# Editing a helical minibinder against Thioredoxin-T

The target was Thioredoxin-T, a member of the thioredoxin family from drosophiline flies.

Target sequence: MVYPVRNKDDLDQQLILAEDKLVVIDFYADWCGPCKIIAPKLDELAHEYSDRVVVLKVNVDENEDITVEYNVNSMPTFVFIKGGNVLELFVGCNSDKLAKLMEKHAGVYTDEAADVKAVHIDGECIVDLTAESSESDNDNNNVNEVSAHDENAVLEH

Starting minibinder, 94 residues: DLIIIYKILKIKLETVEKKIKSLSNFMYVQELYLIKLEEELKKAKKEGNKKEAKKTKKKIKEVEKIISEAYKIESILFKIKRIIKKLMKIIEQQ

A model of the two together, with the target as the first chain:
Amino acid sequence: MVYPVRNKDDLDQQLILAEDKLVVIDFYADWCGPCKIIAPKLDELAHEYSDRVVVLKVNVDENEDITVEYNVNSMPTFVFIKGGNVLELFVGCNSDKLAKLMEKHAGVYTDEAADVKAVHIDGECIVDLTAESSESDNDNNNVNEVSAHDENAVLEH
Amino acid sequence: DLIIIYKILKIKLETVEKKIKSLSNFMYVQELYLIKLEEELKKAKKEGNKKEAKKTKKKIKEVEKIISEAYKIESILFKIKRIIKKLMKIIEQQ
């Protein structure tokens, strides 16, 4: 079940109640088209991981203070938090990527120690979530950090 | 004249909000098209149609680039919206 956060105090309480569970926050807006596309998948994942993950949603039009605090500038943005620490941000509505990130952070340890490539999280939009780097075949977890094809280089800012 | 400046900011805020919503609708259409292309790619690969698979993969890359640029534009618009709102609050406190 995806819990609708009412305000900053409510978010803080939910983060405390989550204890060691993974918290995933969906920052959305009612007018957001891509948010509508991913919502059913998020509901499925919230049910699937209900024992290990707390899934929250924050309406950015009703919670500007929270949205600014997490530097969210695009919708949807999913923020992954564990133990009060932001692990990663994911922008977009790619269902497979969302599912992979949920599995990655839900407390399942992999041999690869995937934490090495913690994504740069400052809302800077160089999202390097390139789709699946095509896992040419083996899975090494780092595929995700691939080329987010940064096409532009937004040029270094 | 702060009253005139405030009215201008309010109009610009409404314009930016409208652009954000319009961009979101554009992104919705593009994301749905991307999903369709991904389904077409899976079908082409399953049928062994390498020419169609290559063509579809190229289209996917083009659409992904369009979507990526749209998210960047959205981010800029949100930042502009925040600046306008901050300026309006400063004037309201006068």
């Amino acid at each position: 079940m995806v819990y609708p956060v009412r305000n900053k105090d409510d978010l803080d309480q939910q983060l405390i109640l989550a204890e060691d569970k993974l918290v995933v926050i969906d920052f959305y807006a009612d007018w957001c088209g891509p948010c509508k596309i991913i919502a059913p998948k998020l509901d499925e994942l919230a049910h699937e991981y209900s024992d290990r993950v707390v899934v929250l949603k924050v309406n950015v039009d009703e919670n500007e203070d929270i949205t600014v605090e997490y530097n969210v500038n695009s919708m949807p943005t999913f923020v992954f938090i564990k133990g009060g620490n932001v692990l990663e941000l994911f922008v977009g509505c790619n269902s497979d990527k969302l599912a992979k990130l949920m599995e990655k952070h839900a407390g399942v340890y992999t041999d690869e120690a995937a934490d090495v490539k913690a994504v740069h999280i400052d809302g800077e939009c160089i999202v390097d979530l390139t789709a699946e780097s095509s896992e040419s075949d083996n899975d090494n977890n780092n595929v995700n950090e691939v080329s987010a094809h940064d096409e532009n280089a937004v040029l270094e800012h | 004249d702060l009253i005139i400046i405030y009215k201008i900011l309010k109009i610009k805020l409404e314009t930016v909000e409208k652009k954000i919503k319009s961009l979101s609708n554009f992104m919705y259409v593009q994301e749905l098209y991307l999903i369709k292309l991904e389904e077409e790619l899976k079908k082409a690969k399953k049928e062994g149609n390498k020419k169609e698979a290559k063509k579809t993969k190229k289209k996917i890359k083009e659409v992904e680039k369009i979507i990526s640029e749209a998210y960047k534009i959205e981010s800029i618009l949100f930042k502009i919206k925040r600046i306008i709102k901050k300026l309006m609050k400063i004037i309201e406190q006068q």

The site spanned two adjoining surfaces. Binder helix 1 lay against target Trp31, Gly33, Pro34, Ile37 and Cys93. Helix 2 followed the target's Val72–Met75 loop, flanked by Val91 and Gly92 at one end and Asp61, Glu64 and Val68 at the other. All structures and effects on binding were computed estimates, not measurements.

Each variant was built from and compared with the best design so far, called the reference. Edits always refer to the binder.

## p.Lys58Ala and p.Ala70Met

The predicted effect of p.Lys58Ala with p.Ala70Met on binding was essentially null. Neither helix 2 position held a steady target contact before or after, which probably explained the tolerance. The starting design remained the reference.

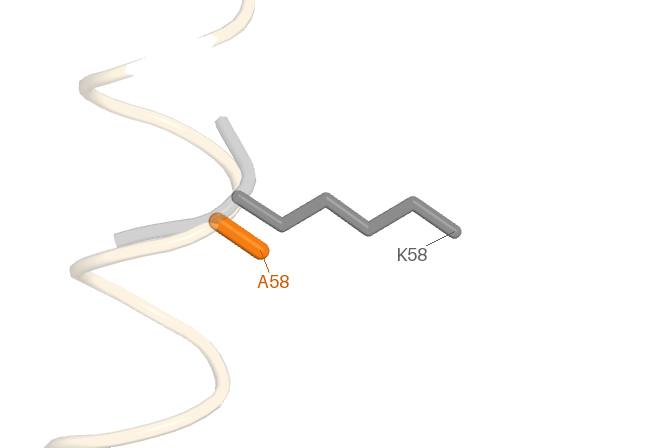
The p.Lys58Ala edit, with the old side chain gray and the new one orange; target residues, blue in close-ups, were too distant to draw. Dashes in these pictures mark polar contacts in a single prediction; only those that persist from model to model count as bonds in the text.

## p.Ile73Thr, p.Glu74Gln and p.Ile76Thr

The model indicated that p.Ile73Thr, p.Glu74Gln and p.Ile76Thr left the interface about as strong, and they were not kept. The binder shifted, and its Gln74 lost the glutamate's packing against target Ser74 but retained the hydrogen bond to the target Met75 backbone, which needs no charge. Binder positions 73 and 76 stayed outside the interface.

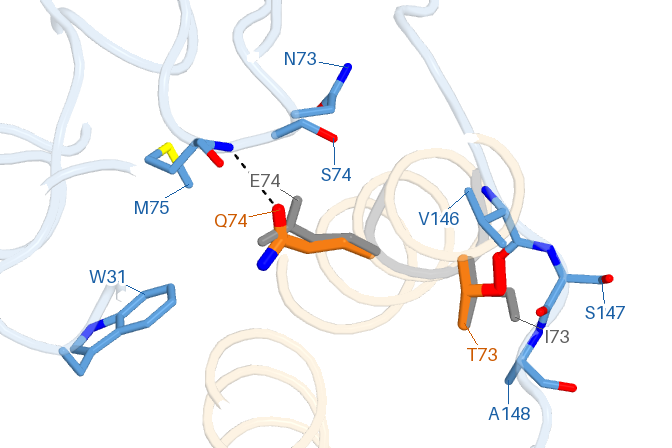
The p.Glu74Gln and p.Ile73Thr edits near target Trp31 and Asn73–Met75, with the old binder superposed on the new pose.

## p.Ile35Leu and p.Lys79Arg

With p.Ile35Leu and p.Lys79Arg, predicted affinity stayed level with the reference, which was retained. Binder residue 35 only grazed target Ile37 in either form. Binder Arg79 preserved the lysine's charge but loosened its contact with target Asn73.

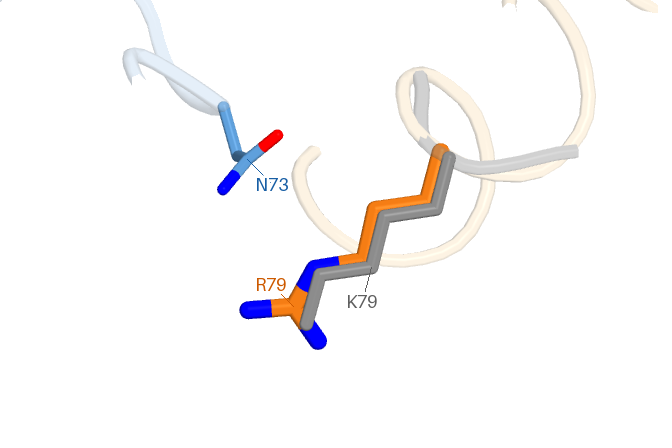
The p.Lys79Arg edit beside target Asn73.

## p.Glu31Gly, p.Lys72His and p.Phe78His

According to the model, p.Glu31Gly, p.Lys72His and p.Phe78His likely diminished binding greatly, and they were discarded. The variant could not be placed reliably. In the reference, binder Glu31 rested against target Ile37 and Cys93, binder Phe78 met target Asn73 and Met75, and binder Lys72 had no steady partner. Glycine removes a side chain and destabilizes helices, while histidine is more polar than phenylalanine, so either could have contributed.

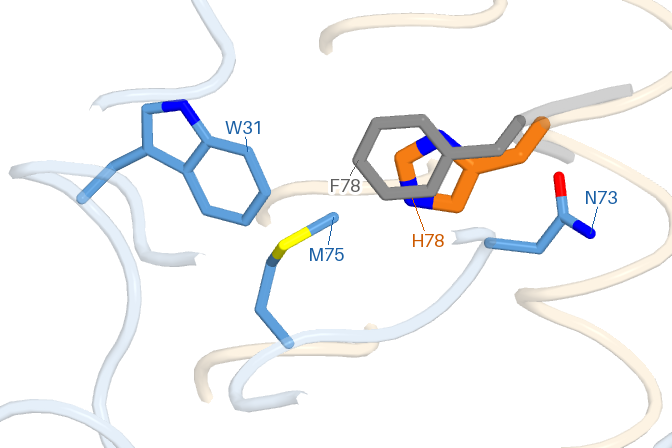
The p.Phe78His edit, superposed on the earlier pose, with target Trp31, Asn73 and Met75.

## p.Tyr28Leu and p.Phe78Met

What p.Tyr28Leu and p.Phe78Met did was boost predicted binding, making this variant the reference. Binder Leu28 covered target Gly33 and Ile37 as tyrosine had. Binder Met78 kept the contacts with target Asn73 and Met75 and also reached Trp31. Its flexible, nonpolar chain may have fitted that surface better than a rigid ring, although neither edit was tested alone.

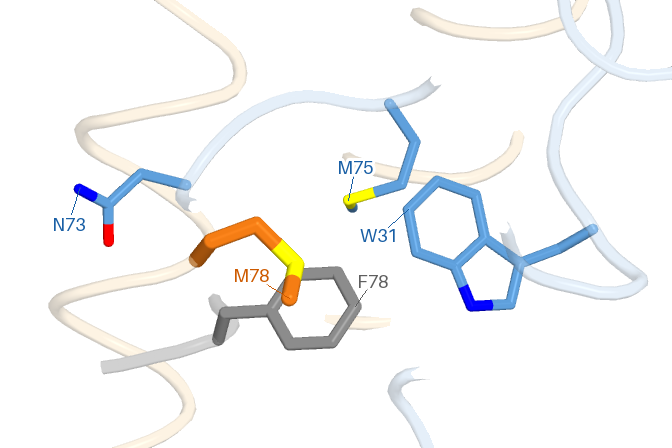
The p.Phe78Met edit among target Trp31, Asn73 and Met75.

## p.Lys21His, p.Leu28Tyr and p.Lys89Arg

When p.Lys21His, p.Leu28Tyr and p.Lys89Arg were modeled, the complex was stabilized, and all three were carried forward with Met78 as the new reference. In a shifted pose, binder His21 settled against target Trp31, which lysine had only brushed, plausibly because a ring suits the flat indole. Binder Arg89 formed a salt bridge with target Glu64, where lysine had made no steady contact. The restored binder Tyr28, like leucine, met target Gly33 and Ile37. The gain could not be assigned to any one edit.

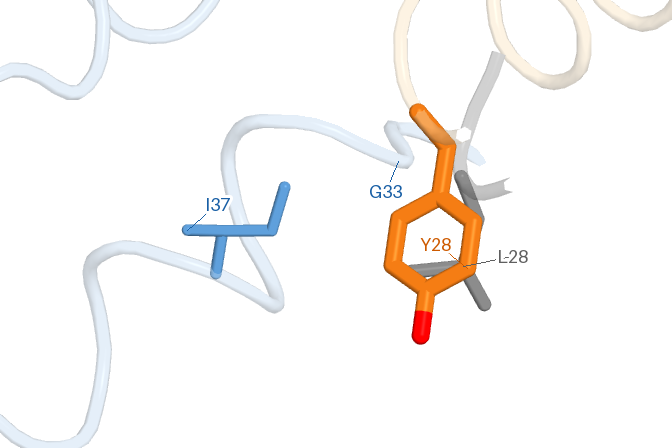
The p.Leu28Tyr edit beside target Gly33 and Ile37.

## p.Ile73Thr, p.Glu74Gln and p.Lys81Arg

The computed effect of p.Ile73Thr, p.Glu74Gln and p.Lys81Arg was roughly neutral, so the reference stood. Binder Arg81 inherited the salt bridge with target Asp61, while binder Gln74 again kept its backbone hydrogen bond but lost contact with target Ser74. Binder residue 73 remained unengaged. The pose moved and binder Lys85 lost its bridge to target Glu64, with no evident net cost.

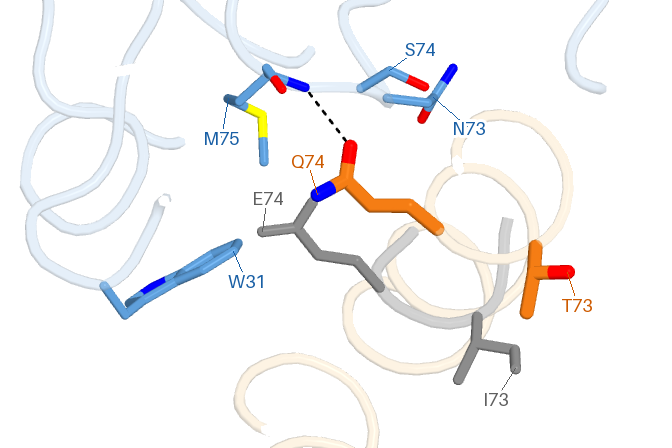
The p.Glu74Gln and p.Ile73Thr edits with target Trp31 and Asn73–Met75.

## p.Glu74Gln, p.Ile76Thr and p.Lys81Arg

In the model, p.Glu74Gln, p.Ile76Thr and p.Lys81Arg left interface strength intact, and they were not adopted. Binder Gln74 and Arg81 behaved as in the preceding variant, the pose shifted, and binder Lys85 again lost its bridge. Binder position 76 had no steady partner in either form.

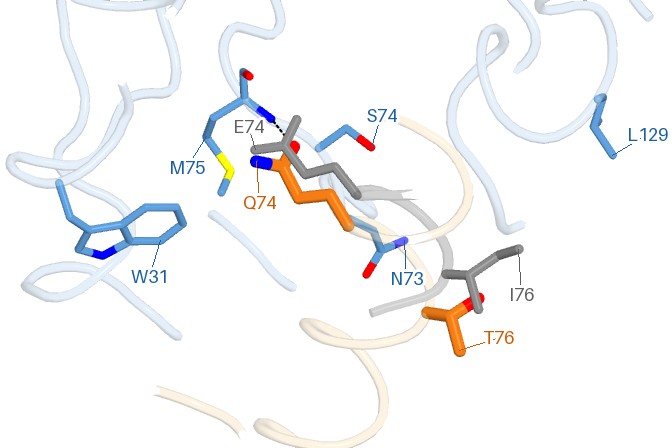
The p.Glu74Gln and p.Ile76Thr edits with target Trp31, Asn73–Met75 and Leu129.

## p.Ile73Thr and p.Ile76Thr

The expected affinity of the p.Ile73Thr and p.Ile76Thr variant stayed level with the reference, which was kept. Although the pose shifted, neither position engaged the target before or after, suggesting that binding did not depend on these isoleucines.

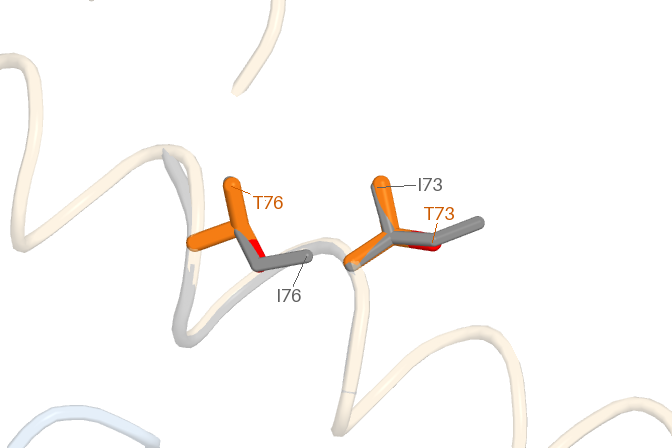
The p.Ile76Thr and p.Ile73Thr edits, with the old binder superposed on the new pose and no target residue near enough to draw.

## p.Glu31Met, p.Lys72Ile and p.Ser75Thr

Judging from the model, p.Glu31Met, p.Lys72Ile and p.Ser75Thr likely diminished binding sharply, and they were dropped. Binder Met31 added target Pro34 and Cys125 to the glutamate's contacts. Binder Thr75 stayed against target Asn73 and gained a hydrogen bond to target Ser74, while binder residue 72 remained unengaged.

However, the pose shifted. Binder Leu32 left target Ile37, and binder Tyr71 lost both its backbone hydrogen bond to target Ser74 and its packing against target Val91. These losses may have outweighed the local gains.

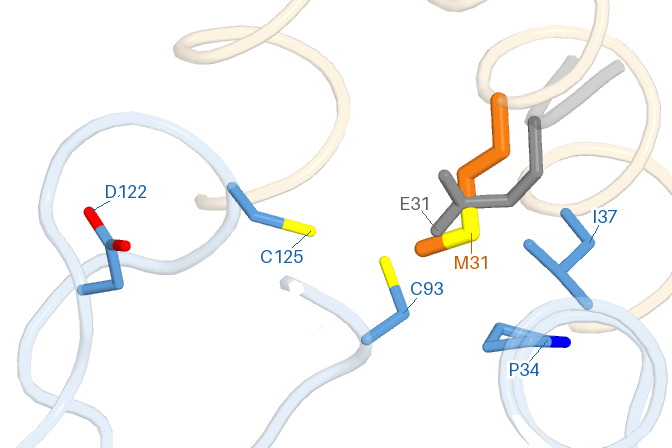
The p.Glu31Met edit with target Pro34, Ile37, Cys93, Asp122 and Cys125.

## p.Ser68Ala and p.Ile73Thr

In essence, p.Ser68Ala and p.Ile73Thr left predicted binding as it was, and the reference held. In a shifted pose, binder Ala68 touched target Val143, whereas serine had lacked a steady partner, as binder residue 73 still did. This small nonpolar contact outside the main site apparently added little.

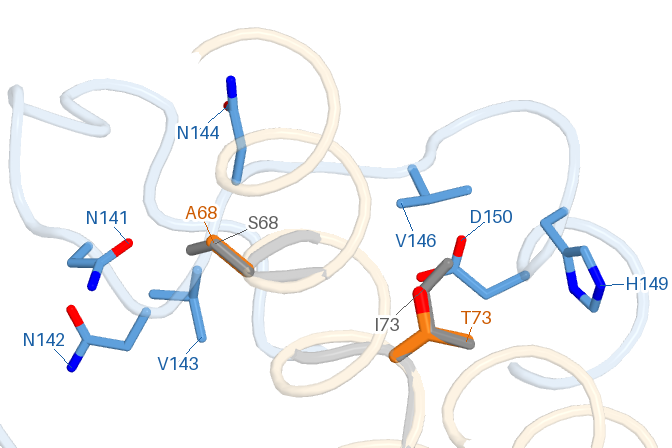
The p.Ser68Ala and p.Ile73Thr edits near target Asn141–Asn144 and Val146, with the old binder superposed on the new pose.

## p.Ser24Thr, p.Glu31Ala and p.Tyr71Glu

When p.Ser24Thr, p.Glu31Ala and p.Tyr71Glu were modeled, the complex was strongly destabilized, and they were rejected. No dependable arrangement emerged, so only the old contacts offered clues. Binder Ser24 had hydrogen-bonded to the backbone of target Trp31 and Gly33, where a branched threonine might be crowded. Binder Tyr71 had covered target Val91 and Gly92, a surface probably ill suited to a carboxylate. Alanine at binder position 31 may also have fallen short of target Ile37 and Cys93.

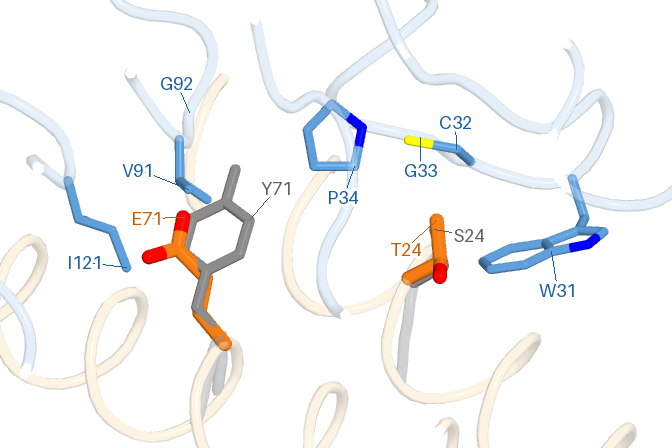
The p.Tyr71Glu and p.Ser24Thr edits, superposed on the earlier pose, with target Trp31–Pro34, Val91 and Gly92.

## p.Ser75Met and p.Lys79Glu

The predicted effect of p.Ser75Met with p.Lys79Glu was highly unfavorable, and neither was kept. Both original residues had rested against target Asn73, but the variant's placement was uncertain. Added bulk beside the target loop, the charge reversal, or both could have been responsible.

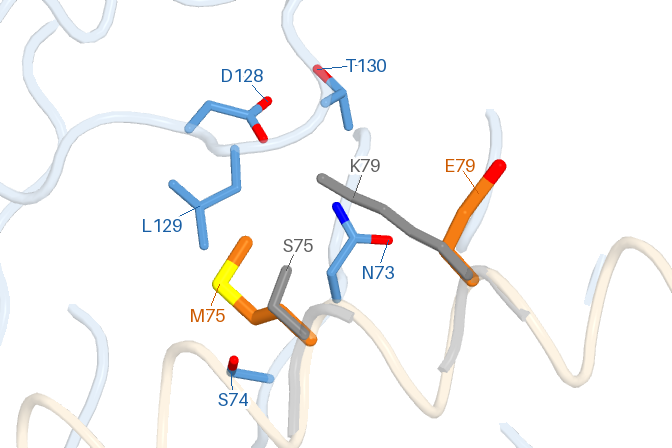
The p.Ser75Met and p.Lys79Glu edits, superposed on the earlier pose, with target Asn73, Ser74 and Asp128–Thr130.

## p.Glu31Met and p.Arg82Gln

The model indicated that p.Glu31Met and p.Arg82Gln greatly weakened the interface, leaving the reference in place. Binder Gln82 still touched target Val68 but lost arginine's hydrogen bonds to target Asn73 and the Val72 backbone, plausibly through shorter reach. Binder Met31 again added target Pro34 while the pose shifted and binder Leu32 lost target Ile37. That recurrence cast suspicion on methionine without isolating its effect.

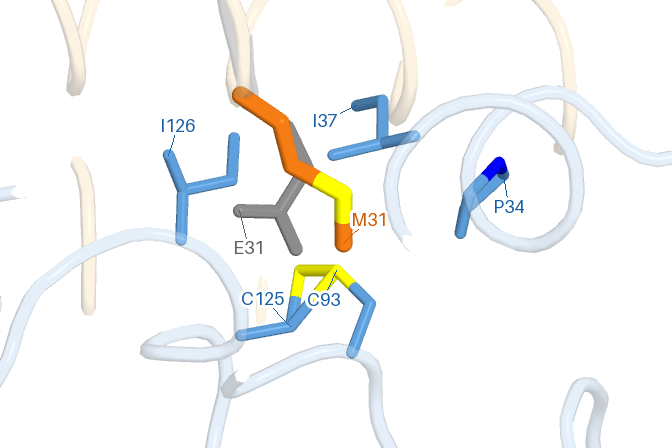
The p.Glu31Met edit near target Pro34, Ile37 and Cys93, with the old binder superposed on the new pose.

## p.Ile35Val and p.Glu74Ser

With p.Ile35Val and p.Glu74Ser, predicted affinity sank far below the reference, and the variant was set aside. The pose moved, and binder residue 35 lost its marginal contact with target Ile37. Serine at binder position 74 merely grazed target Asn73, giving up the packing against target Ser74 and the hydrogen bond to target Met75. Since glutamine had kept that bond and been tolerated, its loss seemed the likeliest cause.

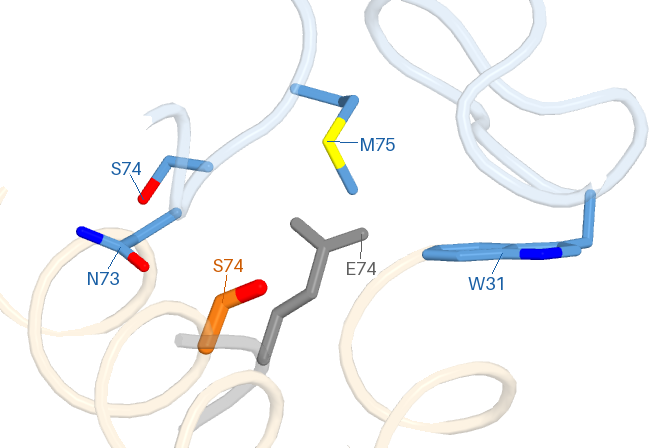
The p.Glu74Ser edit with target Trp31 and Asn73–Met75.

## p.Tyr28Arg and p.Lys85Glu

By the model's account, p.Tyr28Arg and p.Lys85Glu likely diminished binding severely, and they were not retained. The binder could not be positioned with confidence. Arginine would bring charge to target Gly33 and Ile37, which had accepted tyrosine and leucine. Glutamate would replace the salt bridge to target Glu64 with probable repulsion.

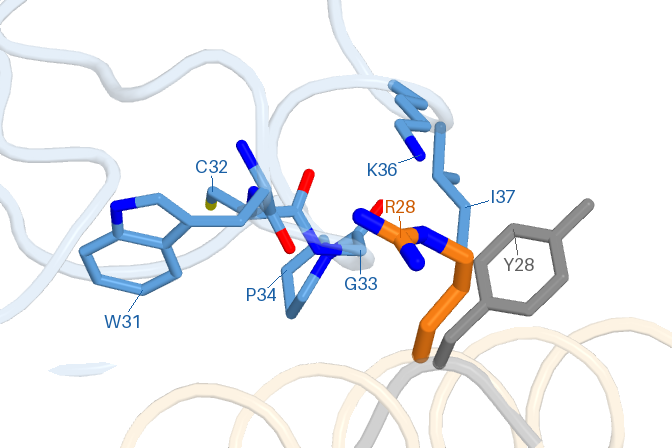
The p.Tyr28Arg edit, superposed on the earlier pose, with target Trp31–Pro34, Lys36 and Ile37.

## The final design and the target's preferences

The best design was the sixth variant, which differed from the start by p.Lys21His, p.Phe78Met and p.Lys89Arg. It was predicted to bind better than the start, through a confidently modeled interface.

Final sequence: DLIIIYKILKIKLETVEKKIHSLSNFMYVQELYLIKLEEELKKAKKEGNKKEAKKTKKKIKEVEKIISEAYKIESILMKIKRIIKKLMRIIEQQ

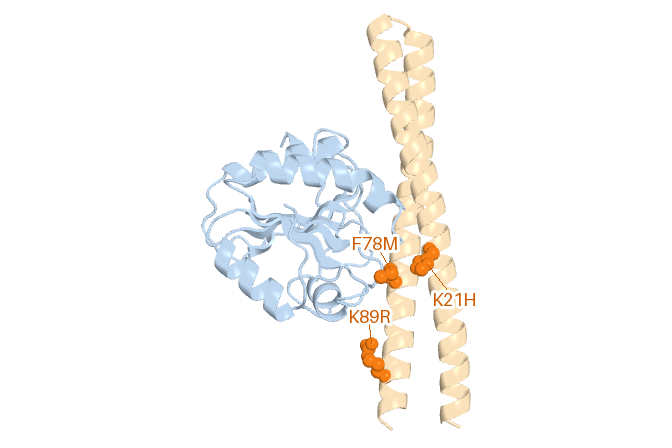
The final complex, with the target pale blue, the binder pale orange and side chains that differ from the start as orange spheres.

On binder helix 1, the predictions favored Ile20, a histidine ring at 21 and a small hydrogen-bonding Ser24 around target Trp31. Binder Met27, Leu32 and a tyrosine or leucine at 28 covered the nonpolar surface of target Gly33, Pro34 and Ile37. Binder Glu31 appeared worth keeping, since every variant replacing it fared far worse, though each carried other edits.

On binder helix 2, they favored Tyr71 over target Val91 and Gly92, and glutamate or glutamine at 74 to reach the target Met75 backbone. Along the same target loop, the preferred binder offered a small Ser75, a flexible nonpolar Met78, a basic residue at 79 and a hydrogen-bonding Arg82. Positive side chains at binder positions 81, 85 and 89 complemented target Asp61 and Glu64.

The predictions disfavored combinations that shortened binder residue 74 or 82, enlarged 75, placed charge at 28 or 71, or made 79 or 85 acidic. The edits tried at binder positions 58, 68, 70, 73 and 76 were tolerated but brought no predicted gain.